# Refining a minibinder against a cupin

The starting design is a 94-residue minibinder that lies along an exposed strand of its target, a cupin from the Terrabacteria group, and reaches into a pocket with its C-terminal tail. Every structure and binding verdict here comes from prediction, and none has been measured.

Target sequence: MIARLALERSPERSLRDAGLNPQRWSAGPHAVFAPHSHAHNKRLFVLRGRIRFNDEWLEAPDGIRIPAGFEHSAVAGDHGVECIEAFEERR

Starting design: MEKVILKVGKHEIIVELKKISKNTLRLKIIDPNGNSKSMKIDVDGDDPHVTVEEISEKIFSDFSTEELDELNDKVEEEASKAMGRKLDLDIIPG

Predicted complex (target, then binder):
């Protein structure tokens, strides 16, 4: 189940303070991310724009934790999206 | 431009790589059904930045979680070779 993350500092600082290695990424308007899952827990924060994960829209600075094995899909908003994310285990 | 054929589980995929500059790589992955995903990878600085330029809605639809993880490992290895340095990339962001 996707869980909302509380944010006390910037998204990048939050991820680095947890000992993770963040990656920024962006996508254009309406980009569709087909249903999939990951082998590791993932934390993701929106930096700009909007994106919908399953039935939940996110905007900056919203954050989520996606559990390992949890199937999800996503769709970028009308103005695209930029995110920063990290797996909780190193790849 | 280079093309590499990779085996990931039972799938055979095509990876096209083009080094644009010292710190920029363009990458396109084509799955067995002809779906594709293209992205630009910028590694200038401490963190990589991935720009998803084009993505087929059904890319990797037949891949298991384990196959996606293997895919990421193998594509990351090819990207590292193309750039001449070890990269730590998630090529399936989101």
């Amino acid at each position: 189940m996707i869980a909302r993350l509380a944010l006390e500092r910037s998204p990048e600082r939050s991820l680095r303070d947890a000992g993770l290695n963040p990656q920024r990424w962006s996508a254009g308007p309406h980009a569709v991310f087909a249903p999939h899952s990951h082998a590791h827990n993932k934390r993701l924060f929106v930096l700009r724009g909007r994106i919908r994960f399953n039935d939940e829209w996110l905007e900056a600075p919203d954050g989520i934790r996606i559990p390992a094995g949890f199937e999800h899909s996503a769709v970028a908003g009308d103005h695209g999206v930029e995110c920063i994310e990290a797996f909780e285990e190193r790849r | 431009m280079e093309k590499v054929i990779l085996k990931v589980g039972k799938h055979e995929i095509i990876v096209e790589l083009k080094k644009i500059s010292k710190n920029t790589l363009r990458l396109k992955i084509i799955d067995p059904n002809g779906n594709s995903k293209s992205m630009k990878i910028d590694v200038d600085g401490d963190d990589p930045h991935v720009t998803v330029e084009e993505i087929s809605e059904k890319i990797f639809s037949d891949f298991s979680t384990e196959e996606l993880d293997e895919l990421n490992d193998k594509v990351e290895e090819e990207a590292s070779k193309a750039m001449g340095r070890k990269l730590d990339l998630d090529i399936i962001p989101g």

Binder P48, V50 and V52, on the fifth strand, pair backbone to backbone with target R24 and S26. The binder's first helix rests against the target loop from S37 to A39 and forms salt bridges with target R91. In the tail, binder P93 lies on target W25, while the backbone of binder G94 hydrogen bonds to target H36, H38, H72 and E85.

Each step changes the binder and compares the result with the reference, the best design so far.

## The tail and its approach

Step 1 is D88A, and the predicted verdict is neutral for binding. Binder D88, in the loop leading to the tail, forms a salt bridge with target R90, whereas alanine only grazes target Q23. The ion pair seems dispensable, perhaps because water competes well for surface charges. The starting design remains the reference.

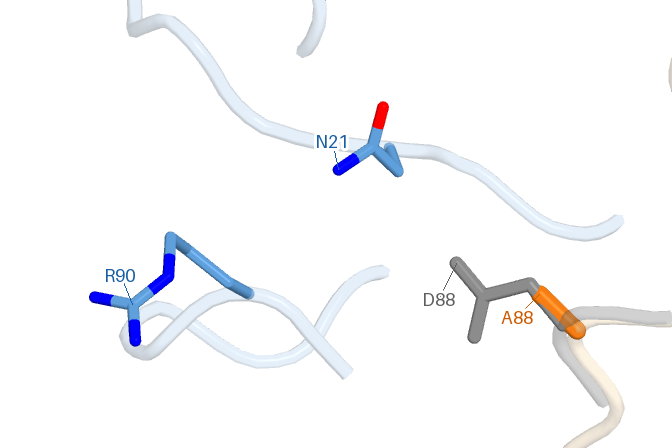
D88A beside target N21 and R90, with the old side chain gray, the new one orange and the target's residues blue. The close-ups each come from a single predicted structure, whose polar contacts are dashed; a bond that most other predictions lack is treated as absent in the text.

When you put D73E+L89E into the binder in step 2, predicted affinity falls sharply. Binder D73, on the helix, had a salt bridge with target R91, and loop residue L89 brushed target Q23 and R91. The variant has no reliable docking position. Replacing leucine with a charge may disturb the tail's own packing, but the two changes cannot be judged separately, and neither is kept.

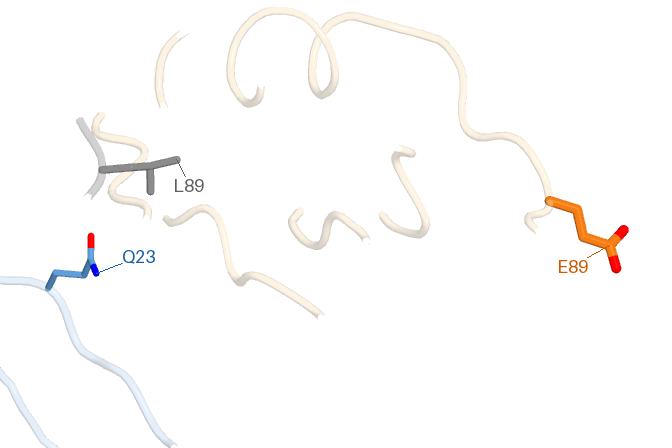
L89E near target Q23, with the variant laid onto the reference's pose.

Step 3 tries E57K+D90F and gives what is predicted to be a severely impaired binder. In the reference, binder loop residue E57 rests on target V32. Binder D90 pairs with target K42, lies against F87 and close to the like-charged E85, and hydrogen bonds through its backbone to Q23. No dependable complex emerges for the variant. A phenyl ring may crowd this partly polar site, though the charge reversal at 57 could also contribute. Both changes are dropped.

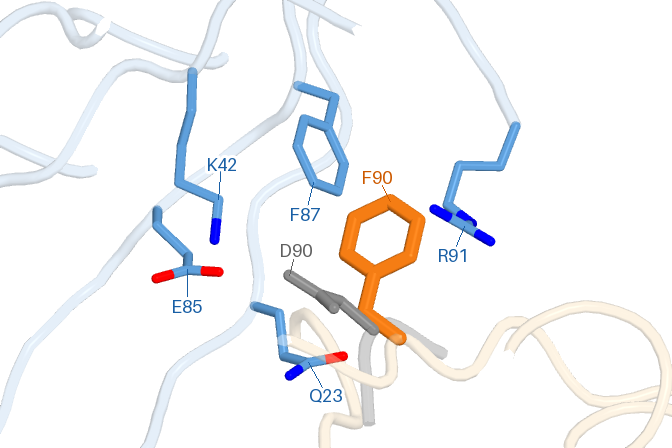
D90F laid onto the reference's pose, among target Q23, K42, E85, F87 and R91.

After I92Y, in step 4, modelled binding is worse than that of the reference. Binder I92 skims target H36, H38 and K42, while tyrosine in its place makes a backbone hydrogen bond to K42. That new bond does not explain the decline. Possibly the larger ring suits this part of the tail poorly, and isoleucine stays.

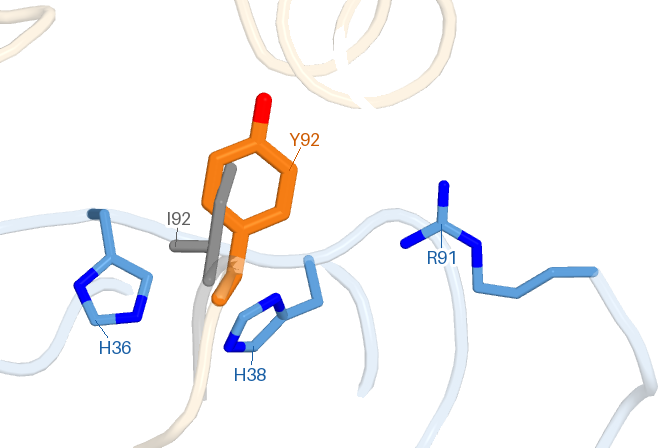
I92Y with target H36, H38 and R91.

## The paired strand and the pocket

For step 5, the change is P48I+S61A, and the computed verdict is stabilizing for binding. Like the proline before it, binder I48 lies against target Q23 and pairs its backbone with R24. Binder loop position 61 makes no lasting target contact as either residue. Elsewhere, binder I92 gains a backbone hydrogen bond to target K42.

Isoleucine favors extended strands, whereas proline restricts the backbone and lacks an amide hydrogen, so a more regular strand is a plausible explanation. Neither change is tested alone, however. The pair is carried forward as the new reference.

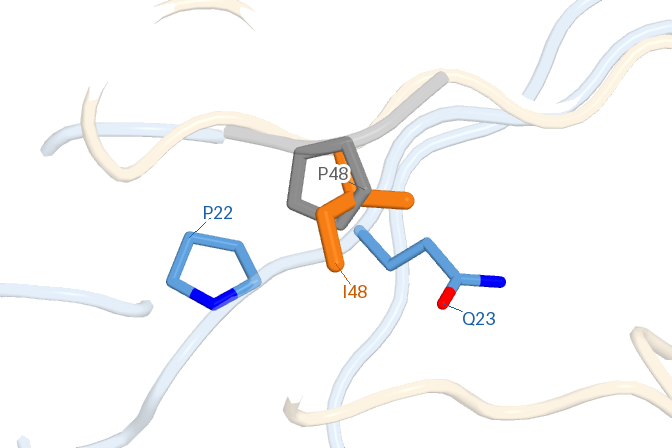
P48I next to target P22 and Q23.

With P93L in the binder, in step 6, expected affinity rises. Both proline and leucine sit against target W25, but leucine offers a longer, more flexible hydrocarbon side chain that may fit the indole ring better. Binder I55 also picks up contact with target A31, while binder I92 loses its bond to target K42, so that bond is evidently not required for a gain. P93L joins the reference.

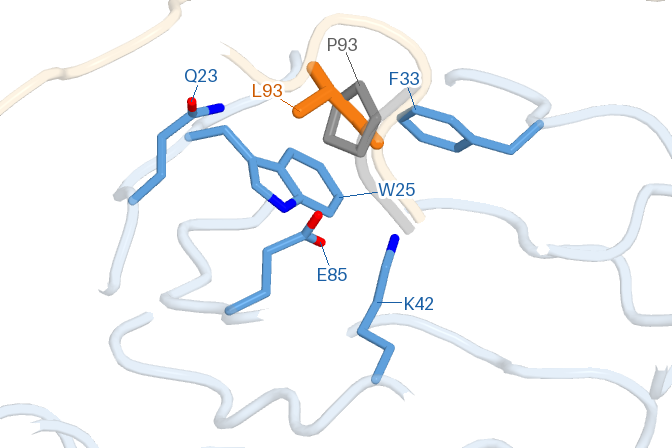
P93L with target W25 and nearby Q23, F33, K42 and E85.

The H49R+V52H variant of step 7 is computed to be a much poorer binder. Both positions lie on the paired strand. Binder R49 keeps the histidine's contact with target R24 and adds a salt bridge to target E82, but it also puts a positive charge beside R24. Binder H52 retains valine's backbone bond to target S26 and its contact with A27, and reaches F33 as well.

Meanwhile, binder D47 loses its salt bridge with target R16 and moves clear of E12, and binder I48 leaves target Q23. This suggests that the start of the strand is displaced, through repulsion, added bulk or both. The variant is discarded.

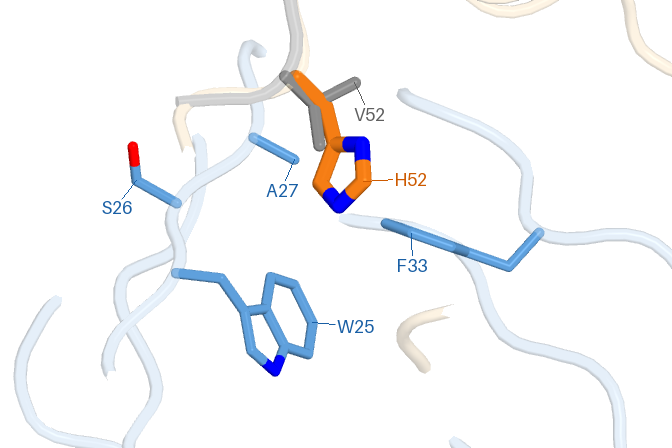
V52H beside target W25, S26, A27 and F33.

Predicted binding after E57D+G94L, in step 8, is on par with that of the reference. Binder D57 touches target V32 as glutamate did. Binder L94 adds nonpolar contact with target W25, F33, F53 and A74, keeping glycine's backbone bonds to H38, H72 and E85 but giving up those to H36 and K42.

Binder D69, D88 and D90 also lose their respective contacts with target A39, N21 and F87. The pocket can accommodate leucine, but these losses may cancel the benefit. The reference is unchanged.

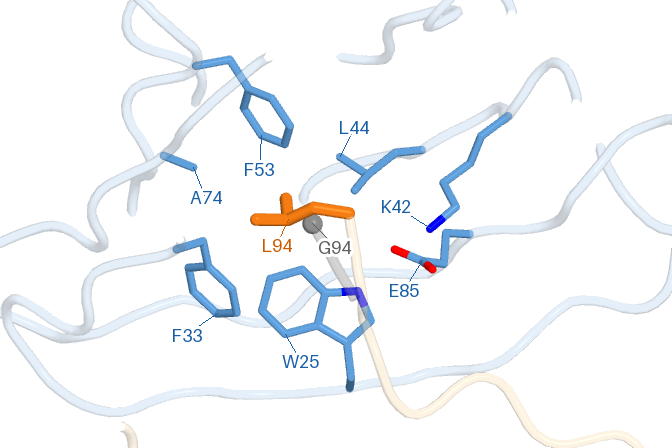
G94L surrounded by target W25, F33, K42, L44, F53, A74 and E85.

## The helix and the flanking loops

Step 9 brings T65L+N72W, predicted to be strongly destabilizing for binding. On the helix, binder T65 hydrogen bonds to target S37 and sits against H38 and A39, while binder N72 only grazes target R90. The variant cannot be placed on the target with confidence. Losing the hydroxyl or adding a bulky indole could unsettle the helix, and this step cannot tell which. Neither change is retained.

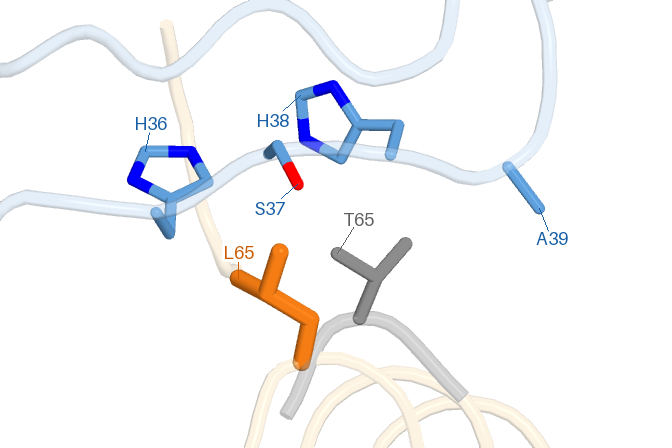
T65L at the target loop of H36, S37, H38 and A39.

When you introduce D90N in step 10, modelled affinity holds. Asparagine keeps the aspartate's backbone bond to target Q23 and its contact with F87. Removing the charge ends both the attraction to target K42 and the repulsion from target E85, which may roughly offset each other. The reference keeps D90.

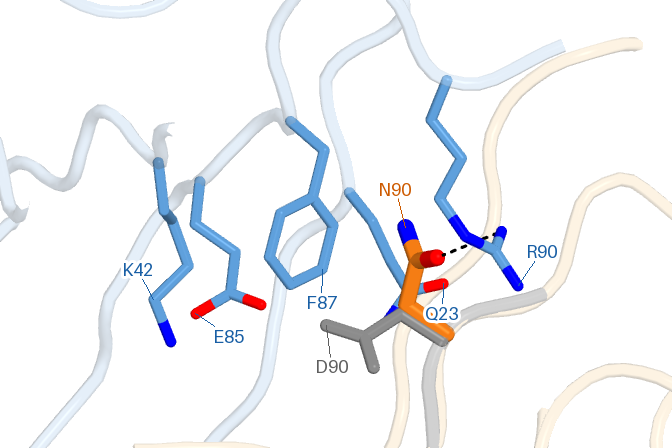
D90N among target Q23, K42, E85, F87 and R90.

Step 11, D47P+G94Y, is expected to yield a greatly impaired binder. Binder D47, on the strand, had bridged to target R16 near E12, and binder G94 had tied the tail into the pocket through its backbone. No trustworthy pose remains. Proline could distort the strand, and tyrosine could overfill a pocket that accepts leucine. Either might suffice, and both are left behind.

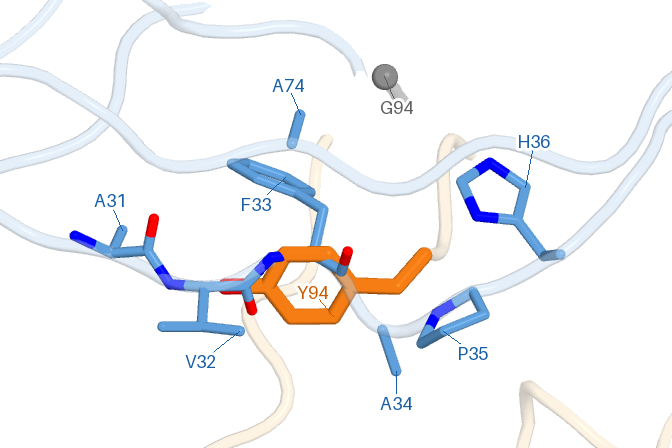
G94Y laid onto the reference's pose, near the target stretch from A31 to H36 and target A74.

With I59V, in step 12, computed binding matches that of the reference. Either side chain at this binder loop position makes only glancing contact with target A34, so a methylene less probably matters little. Binder D69 slips off target A39 without evident cost. The change is not adopted.

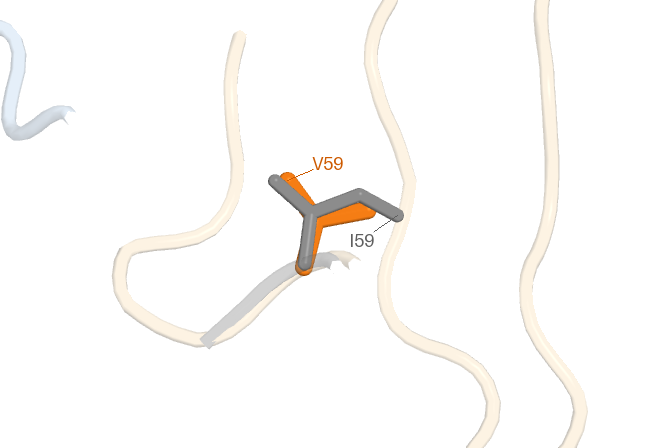
I59V, with no target residue close enough to be drawn.

The change in step 13 is I59E+T65I, and its predicted effect on binding is destabilizing. Binder E59 merely brushes target F33 and A34. Binder I65 lies against target S37, H38 and A39 but cannot make threonine's hydrogen bond to S37, and binder D69 again leaves A39.

Both variants that remove the hydroxyl at 65 fare worse, which hints that it matters. Each carries a second change, though, here a charge placed near nonpolar target residues. The reference stands.

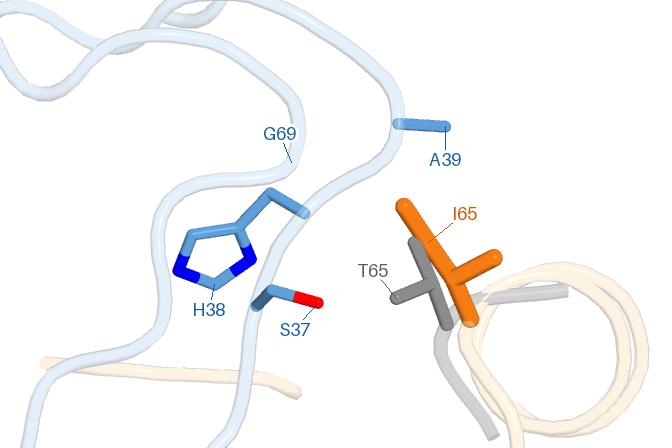
T65I with target S37, H38, A39 and G69.

Put S56Y+L68N into the binder, as step 14 does, and predicted affinity drops steeply. Binder loop residue S56 had only a light touch on target V32, as did helix residue L68 on target H36 and S37. The variant finds no convincing binding position, which such marginal contacts do not explain. Asparagine is a poorer helix former than leucine, so the binder's own structure may suffer. The pair is set aside.

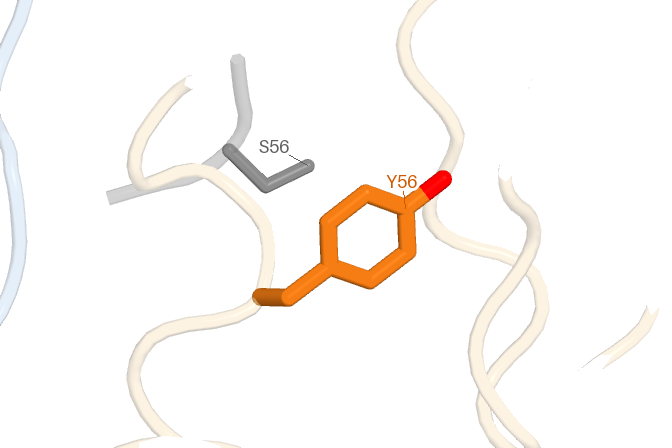
S56Y laid onto the reference's pose, with no target residue near enough to draw.

In step 15, the D69Y variant is modelled as an impaired binder. Binder D69 rests on target A39, and tyrosine extends that contact to H40 and R91, with a hydrogen bond to H40. Binder H49 gains contact with target W25, but binder T65 loses A39. The ring may nudge the helix out of place, although the contacts give no clear cause. Aspartate stays.

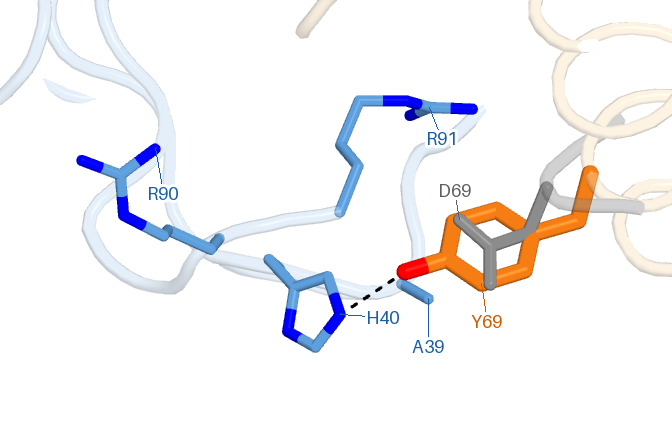
D69Y near target A39, H40, R90 and R91.

Binding after E57V+D88T, in step 16, is expected to be level with that of the reference. Binder V57 meets target V32 just as glutamate did, suggesting that this contact needs no charge. Binder T88 gives up the aspartate's hydrogen bond to target N21 and only skims Q23, and binder I55 loses target A31. Position 88 again looks tolerant, and the reference is retained.

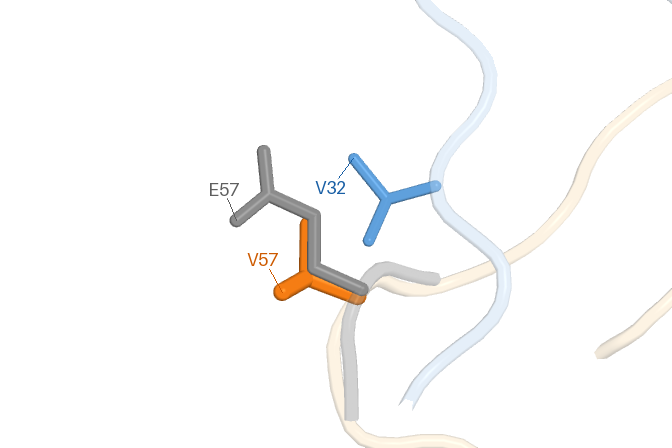
E57V against target V32.

## The chain ends and the start of the strand

Step 17 pairs E76R+G94A, and the computed verdict is stabilizing for binding. Binder E76, on the helix, had no persistent target contact, whereas arginine lies against target R91. The charges are alike, but arginines can stack their flat guanidinium groups. Binder A94 touches target W25, F33 and F53 and keeps backbone bonds to H72 and E85, losing those to H36, H38 and K42.

Elsewhere, binder V50 gains contact with target W25, binder I92 regains its bond to target K42, and binder D90 is no longer close to target E85. A methyl group may supply useful packing with less disturbance than leucine, but the gain belongs to the two changes together. Both enter the reference.

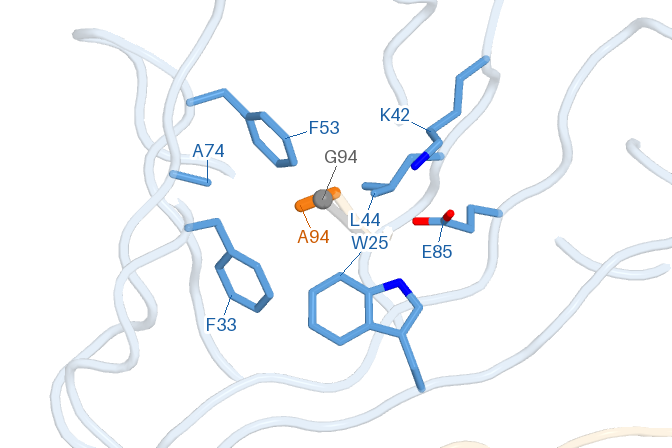
G94A among target W25, F33, K42, L44, F53, A74 and E85.

When D47N goes into the binder in step 18, predicted affinity holds steady. The salt bridge from binder D47 to target R16 becomes a hydrogen bond, and the repulsion from target E12 disappears. As at position 90, an amide seems to serve as well as an acid that sits between opposite charges. D47 is kept.

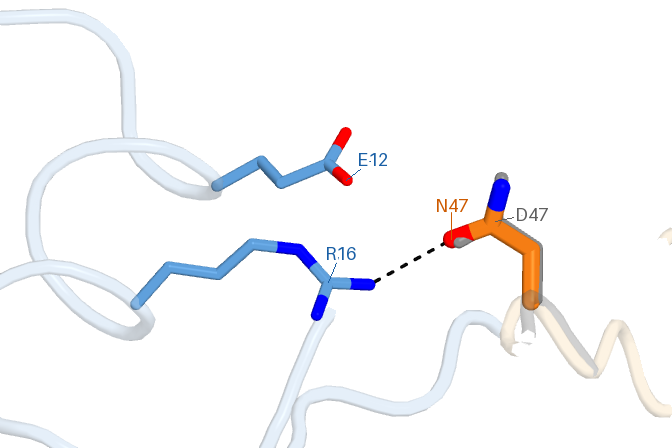
D47N with target E12 and R16.

## The interface as a whole

The best design is the reference from step 17, carrying P48I+S61A+E76R+P93L+G94A. Its modelled interface is confident, and it is predicted to bind far better than the starting design.

Final design: MEKVILKVGKHEIIVELKKISKNTLRLKIIDPNGNSKSMKIDVDGDDIHVTVEEISEKIFADFSTEELDELNDKVREEASKAMGRKLDLDIILA

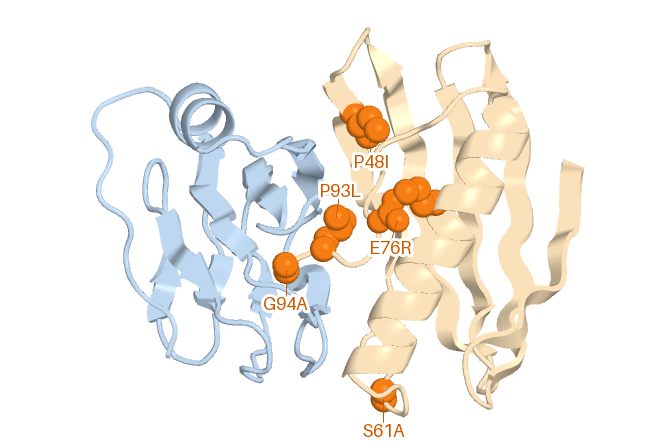
The final complex, with the target pale blue, the binder pale orange and the side chains that differ from the start as orange spheres.

The predictions favor a binder strand that pairs with target R24 and S26, using branched nonpolar residues at 48, 50 and 52. In the tail they favor leucine at binder 93 against target W25, the only gain traced to a single change. At binder 94 they favor a small nonpolar side chain facing target W25, F33 and F53, with the backbone bonded to H72 and E85. On the helix, the favored design keeps a hydroxyl at 65 for target S37, leucine at 68 against target H36, and arginine at 76 along target R91.

Binder positions 57 and 88 accept several side chains, and 47 and 90 take either aspartate or asparagine. The predictions disfavor tyrosine at binder 69 and 92. With less certainty, since these come in pairs, they also disfavor large rings at 52, 56, 72, 90 and 94, arginine at 49 beside target R24, proline at 47, and polar replacements for the leucines at 68 and 89.